Side-chain substitutions in a nanobody designed against a DUF4160 protein

An N-terminal methionine is the most distinctive residue of this site on a DUF4160 domain-containing protein from Bacteroidota, offering a binder both a nonpolar side chain and accessible backbone. All structures and binding effects described here are computed, and none is an experimental measurement.

Target sequence: MGKILILANYIFLIYGTDIYEKRKHIHVTYTHRGYKRACKFWLEPDITLDLNKKGDFSESELNEIKKLIVEHKEILISQLELFYSNQPVKAIRK

Starting nanobody: QVQLQESGGGLVQAGGSLRLSCAASGYTGSFDEMGWYRQAPGKEREFVAAINSDGNAAYADSVKGRFTISRDNAKNTVYLQMNSLKPEDTAVYYCAAASVDADDDNYWGQGTQVTVSS

Predicted complex (target, then binder):
Amino acid sequence: MGKILILANYIFLIYGTDIYEKRKHIHVTYTHRGYKRACKFWLEPDITLDLNKKGDFSESELNEIKKLIVEHKEILISQLELFYSNQPVKAIRK
Amino acid sequence: QVQLQESGGGLVQAGGSLRLSCAASGYTGSFDEMGWYRQAPGKEREFVAAINSDGNAAYADSVKGRFTISRDNAKNTVYLQMNSLKPEDTAVYYCAAASVDADDDNYWGQGTQVTVSS
């Protein structure tokens, strides 16, 4: 697993179990009071929700997550490229 | 402190089998993902296999069909069953574990040597 970006309570990450998925994507987790919520977005060709992995997020929360992904896309792509190259990845905290 | 301890490495002839184990201690939660990486002398570390908490696993193409990853969540332990071993599998095998809830990126073991002779 590689933690890519940490924005407050949101952790953006990639799993080693997905290392051979050719379509770039990002997992987004949020943990509050012991409840972990997680969703998945595709980054290619456009930033879109994986409809099979919405998590327990509302549509409003998913729209907010999408905005964060768009805002930080360059950081996300750069960090993912390190991970896919088997290089050490350290999460960027903002 | 979280510590990962690999075991089960050694010398084996080509076509043989080994089972690696990695036990985690000092972590009160469970890991979201555990896995194995390997590094041969003069080469970069490469991915071997990973397994998430749901039991979903992925493998490098070079080991598919020969290696099987499994985990025991109650023991915070991950295993790698290595069958039909080849000389090119010779490497130091590193255990890795990660949790979304942990402050650190990944935890790594010290490595265990696997040597496959022809």

Initially, the nanobody meets target Met1 with Glu33 of CDR1 and with Ala98, Val100 and Asn106 of CDR3. The CDR3 backbone hydrogen-bonds to target Lys3 and Arg93, while CDR2 and framework Phe47 rest on the target loop spanning Tyr15 to Tyr20. Every substitution is in the nanobody, and each mutant is made from, and compared with, the running best.

Changing Asn56 to Arg in CDR2 and Asn106 to Glu in CDR3 increases predicted affinity, and both are kept. Position 56 still only grazes target Thr17, and position 106 gives up its hydrogen bond to the Met1 backbone. Elsewhere, binder Asn52 settles against Thr17 and binder Asp105 gains a salt bridge with target Arg93, so the benefit may be indirect.

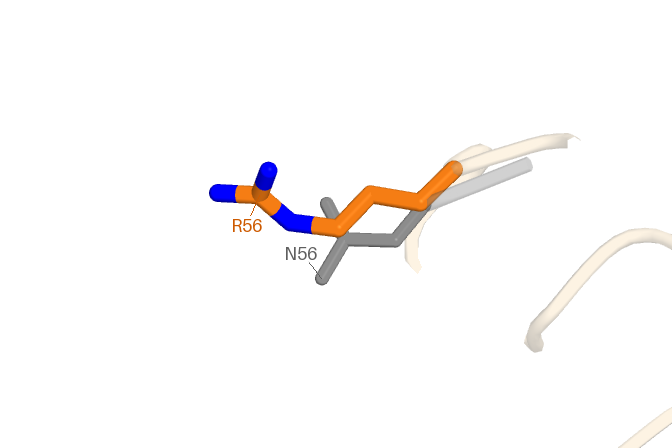
Asn56 to Arg, with the old side chain gray and the new one orange; target residues, blue in close-ups, are too distant to appear here. Throughout, dashed lines are the polar contacts of just the one model drawn; the text follows the consensus of the predictions, so the two can differ.

Glu33 to Asn, in CDR1, brings a large predicted loss. Glu33 hydrogen-bonds to the backbone of target Met1, Gly16 and Thr17 and to the Thr17 side chain, while lying against Tyr15. With Asn, the nanobody cannot be placed reliably. A shorter, neutral amide probably cannot span these groups or accept hydrogen bonds as the carboxylate does.

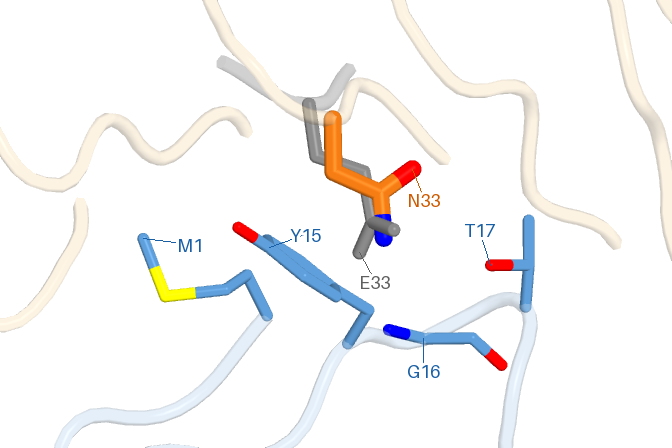
Glu33 to Asn beside target Met1, Tyr15, Gly16 and Thr17.

A mutant combining Glu33 to Lys with Ile51 to Met in CDR2 is predicted to bind far more weakly. No dependable arrangement of the complex emerges. Ile51 only brushes target Thr17, so the likelier cause is the exchange of a hydrogen-bond acceptor for a positive donor at position 33, although Met51 is not tested alone.

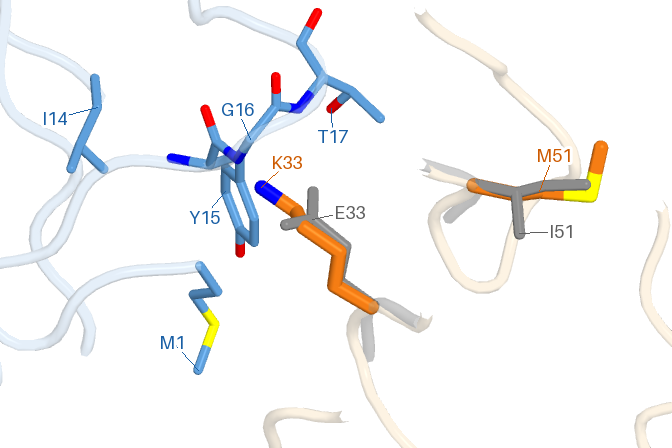
Glu33 to Lys and Ile51 to Met, laid onto the earlier pose near target Met1 and Ile14 through Thr17.

Predicted affinity decreases with Ser99 to Met in CDR3. The backbone hydrogen bond to target Lys3 survives, and binder Val100 and Asp101 gain packing against target Leu13 and Thr31, respectively. However, the salt bridge from binder Asp105 to Arg93 disappears. The longer side chain may shift CDR3 in a way that the added packing does not repay.

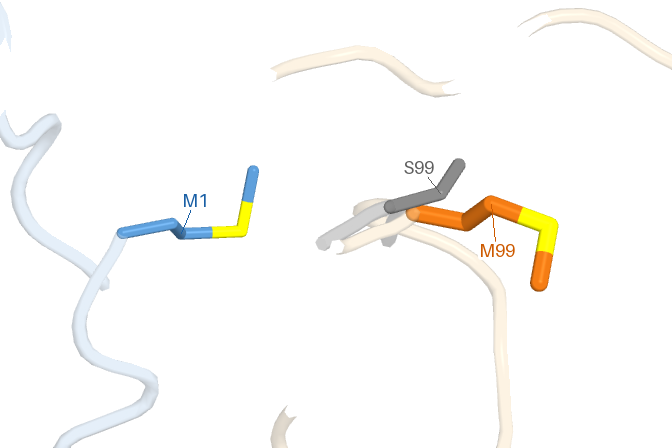
Ser99 to Met beside target Met1.

Val100 to Tyr together with Asp104 to Ser, both in CDR3, is predicted to be severely damaging. Val100 fits against target Met1 and Thr29 and bonds through its backbone to Lys3, which Asp104 scarcely reaches. The mutant has no well-defined position on the target. An aromatic ring may be too bulky here, but removing a negative charge near Lys3 could also contribute.

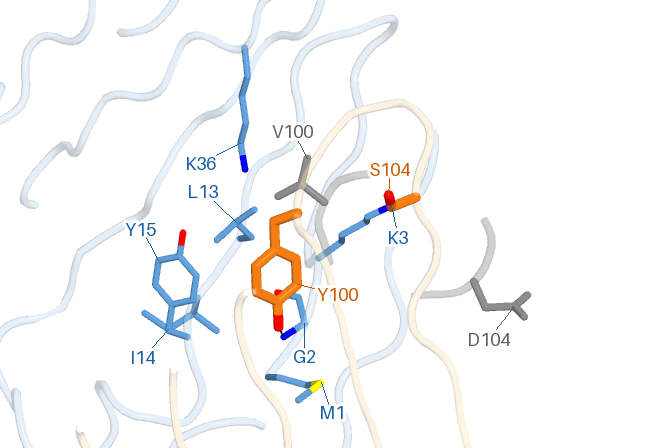
Val100 to Tyr and Asp104 to Ser, with target residues including Met1, Lys3, Leu13 and Tyr15.

Ala57 to Thr, in CDR2, gives a predicted gain and joins the running best. Alanine has no steady target contact, whereas threonine lightly touches target Thr17. Meanwhile, binder Val100 loses its packing against target Thr29. These contacts do not explain the improvement.

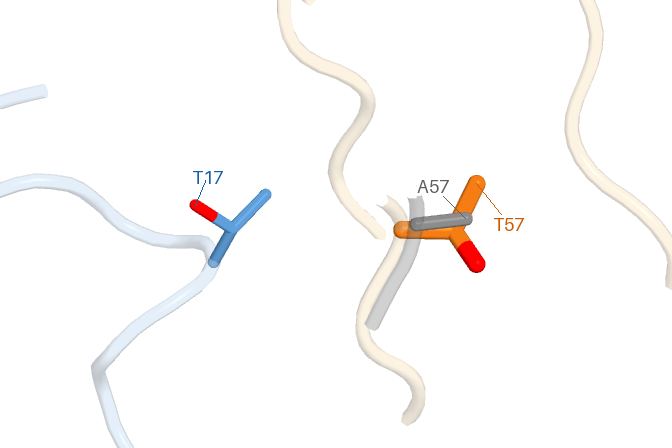
Ala57 to Thr beside target Thr17.

With Asp32 to Tyr in CDR1 and Asp105 to Glu in CDR3, the nanobody is expected to be a much weaker binder. Asp32, originally salt-bridged to target Lys36, now only skims that residue and Met1. Asp105 hydrogen-bonds to the backbone of target Ala91 and pairs with Arg93. The mutant's placement is uncertain. Glutamate keeps the charge but may overshoot these partners, or the bulk of Tyr32 may interfere.

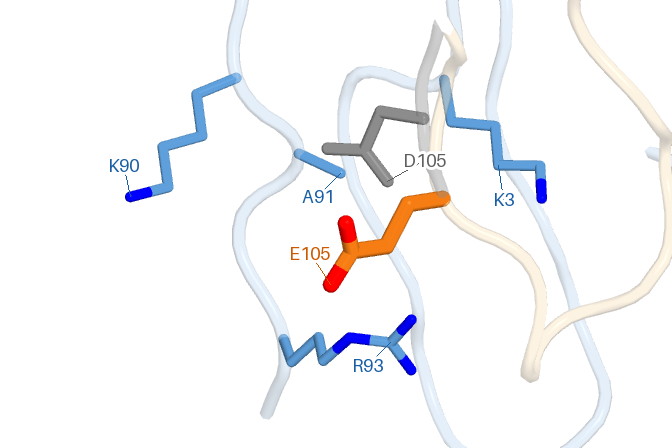
Asp105 to Glu among target Lys3, Lys90, Ala91 and Arg93.

Ala50 to Thr in CDR2, paired with Asp105 to Tyr, sharply decreases predicted affinity. No reliable complex is obtained. Ala50 lies just within reach of target Gly16 and Thr17, where a branched side chain may crowd the loop, and tyrosine lacks the charge that pairs Asp105 with Arg93. Either substitution could be responsible.

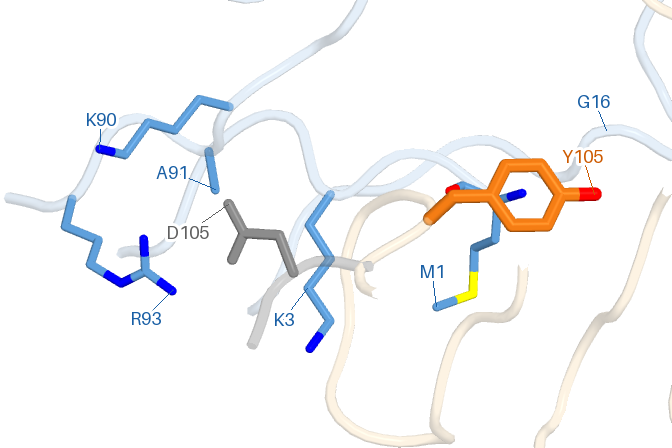
Asp105 to Tyr, laid onto the earlier pose, with target residues including Lys3, Lys90, Ala91 and Arg93.

Ala58 to Gly in CDR2, with the reversion Glu106 to Asn, is predicted to be advantageous, and both are carried forward. Alanine's packing against target Thr17 gives way to light contact with Gly16, Thr17, Ile19 and Tyr20, while position 106 still just brushes Met1. In the framework, Tyr37 gains packing against target Pro88, and Phe47 meets Gly16 and forms a backbone-to-backbone hydrogen bond with target Asn86. Removing a methyl group may let the framework settle closer, offsetting the loss of the Asp105 salt bridge, but the two substitutions cannot be separated.

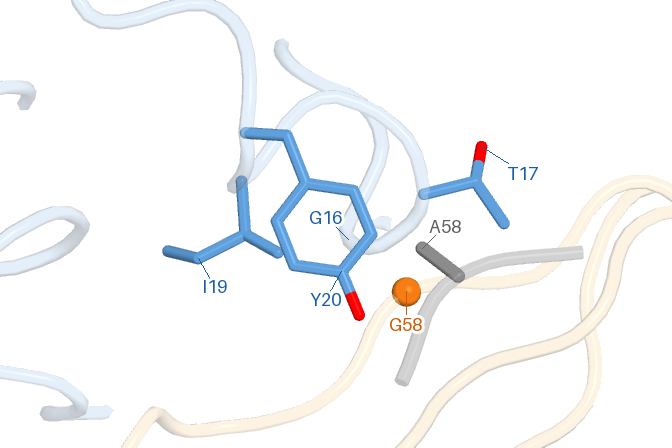
Ala58 to Gly beside target Gly16, Thr17, Ile19 and Tyr20.

The CDR2 mutant Asn52 to Gln is predicted to bind more weakly. Asparagine rests against target Thr17, whereas the longer glutamine hydrogen-bonds to it and reaches Tyr15. Binder Asn106 also regains its bond to the Met1 backbone. Yet the framework contacts of Tyr37 with Pro88 and of Phe47 with Asn86 are lost, suggesting that local additions come at the expense of the wider fit.

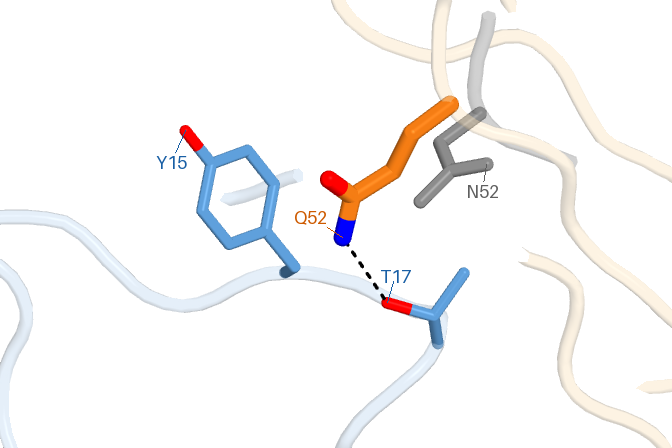
Asn52 to Gln beside target Tyr15 and Thr17.

Gly58 to Tyr in CDR2 and Asp105 to Gly in CDR3 together produce a large predicted loss. The binding geometry is left unresolved. Tyrosine probably finds little room where glycine approaches the target loop, while Gly105 removes the side chain that bonds to the Ala91 backbone and may loosen CDR3.

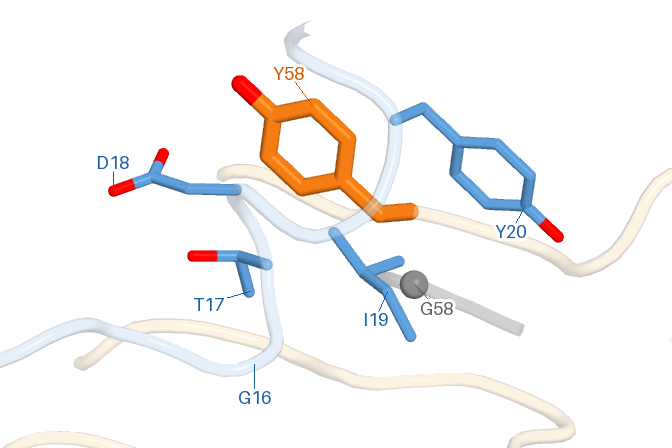
Gly58 to Tyr beside target Gly16 through Tyr20.

For Gly58 to Arg combined with Ala98 to Ser in CDR3, predicted affinity decreases steeply. This mutant also lacks a trustworthy placement. Arginine again puts bulk beside the target loop, and serine introduces a polar hydroxyl where alanine lies against Met1. Crowding would fit both enlargements at position 58, though neither is tested alone.

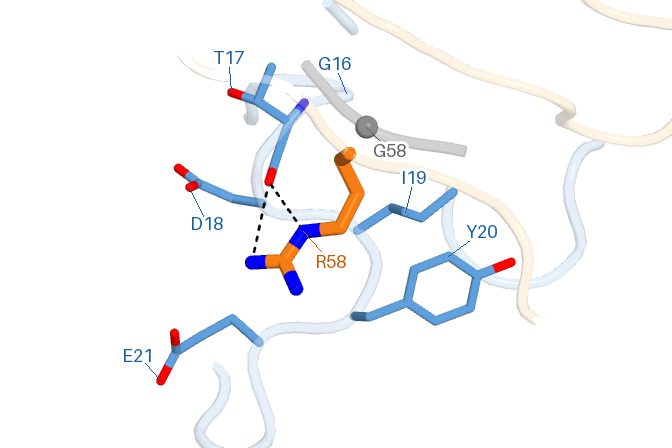
Gly58 to Arg beside target Gly16 through Glu21.

With Asn52 to Asp in CDR2 and Asp104 to Glu in CDR3, the nanobody is predicted to bind more tightly and becomes the running best. Asp52 keeps asparagine's size and its packing against target Thr17. Position 104 goes from grazing Lys3 to bonding with it through the binder backbone. The Asp105 salt bridge to Arg93 and the Asn106 bond to Met1 both return, suggesting a better-seated CDR3, although neither substitution can be credited individually.

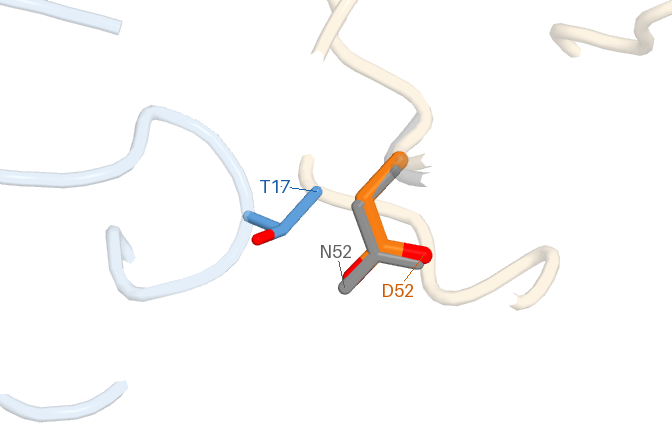
Asn52 to Asp beside target Thr17.

Asp103 to Arg and Asp105 to Ser, both in CDR3, are expected to make a weaker binder. Position 103 retains its backbone hydrogen bond to target Arg93. Ser105 bonds to the Lys3 backbone, giving up aspartate's links to Ala91 and Arg93. Removing acidic groups and adding a positive charge probably suits this basic patch poorly.

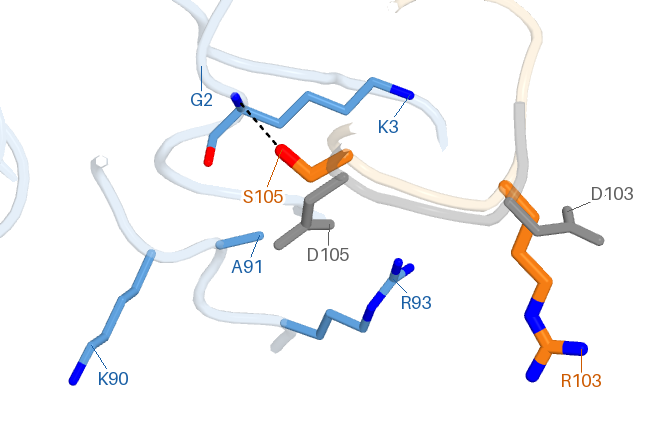
Asp103 to Arg and Asp105 to Ser near target Lys3, Lys90, Ala91 and Arg93.

Within CDR2, Ala50 to Leu plus Thr57 to Glu is predicted to be highly damaging. Leucine extends the packing at position 50 from target Gly16 to Thr17, while position 57 stays marginal to Thr17 and Tyr20. However, binder Glu33 loses a hydrogen bond to Thr17, Phe47 its packing against Gly16, and Asn106 its bond to Met1. Leucine may wedge the surfaces apart, though the new charge could also matter.

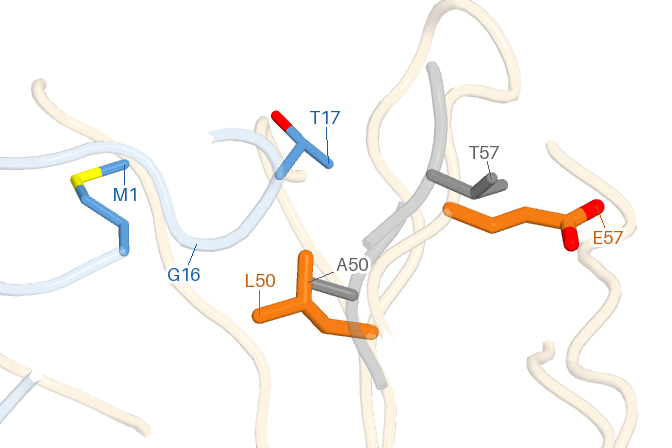
Ala50 to Leu and Thr57 to Glu with target Met1, Gly16 and Thr17.

Combining Thr57 to Ser with Asp105 to Tyr leads to a large predicted loss. Serine keeps threonine's faint contacts with target Thr17 and Tyr20. Tyr105 lies against Lys3 in place of bonding to Ala91 and Arg93. Binder Glu104 also loses its bond to Lys3, and Val100 its since-recovered packing against Thr29. Disruption of CDR3 seems the likelier cause.

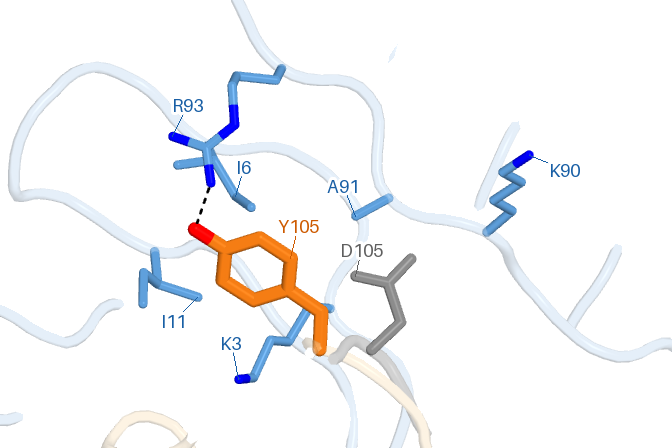
Asp105 to Tyr with target residues including Lys3, Ile11, Ala91 and Arg93.

The overall best design carries Asn52 to Asp, Asn56 to Arg, Ala57 to Thr, Ala58 to Gly and Asp104 to Glu. It is predicted to bind far more tightly than the starting nanobody, and its interface is modelled with confidence.

Final nanobody: QVQLQESGGGLVQAGGSLRLSCAASGYTGSFDEMGWYRQAPGKEREFVAAIDSDGRTGYADSVKGRFTISRDNAKNTVYLQMNSLKPEDTAVYYCAAASVDADEDNYWGQGTQVTVSS

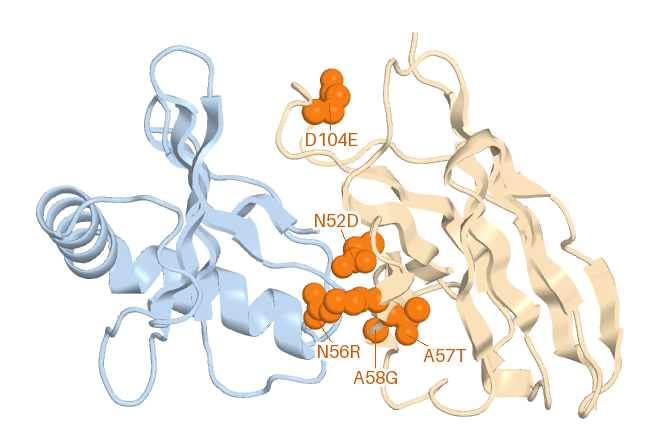
The whole final complex, with the target pale blue, the nanobody pale orange and side chains that differ from the start as orange spheres.

The predictions favor a binder that anchors target Met1, Gly16 and Thr17 with the long carboxylate of Glu33 and flanks Met1 with compact, nonpolar Ala98 and Val100. They favor an acidic CDR3 whose backbone bonds to target Lys3, with Asp101 pairing with target Lys36, Asp105 engaging Ala91 and Arg93, and the Asn106 amide bonding to Met1. Against the target loop, the preferred CDR2 has small residues at 50 and 58, a short aspartate at 52 and threonine at 57, while Arg56 forms a salt bridge with target Asp18 in the final model. Framework aromatics complete the interface, with Phe47 on target Gly16, Ile19 and Asn86, and Tyr37 and Trp108 on Pro88.

The predictions disfavor shortening and neutralizing Glu33 or reversing its charge, as well as lengthening residue 52 or 99. On the evidence of paired substitutions only, they also disfavor bulk at 50, 58 or 100 and replacement of Asp105. Extra local contacts tend not to pay when they displace established ones elsewhere in the interface.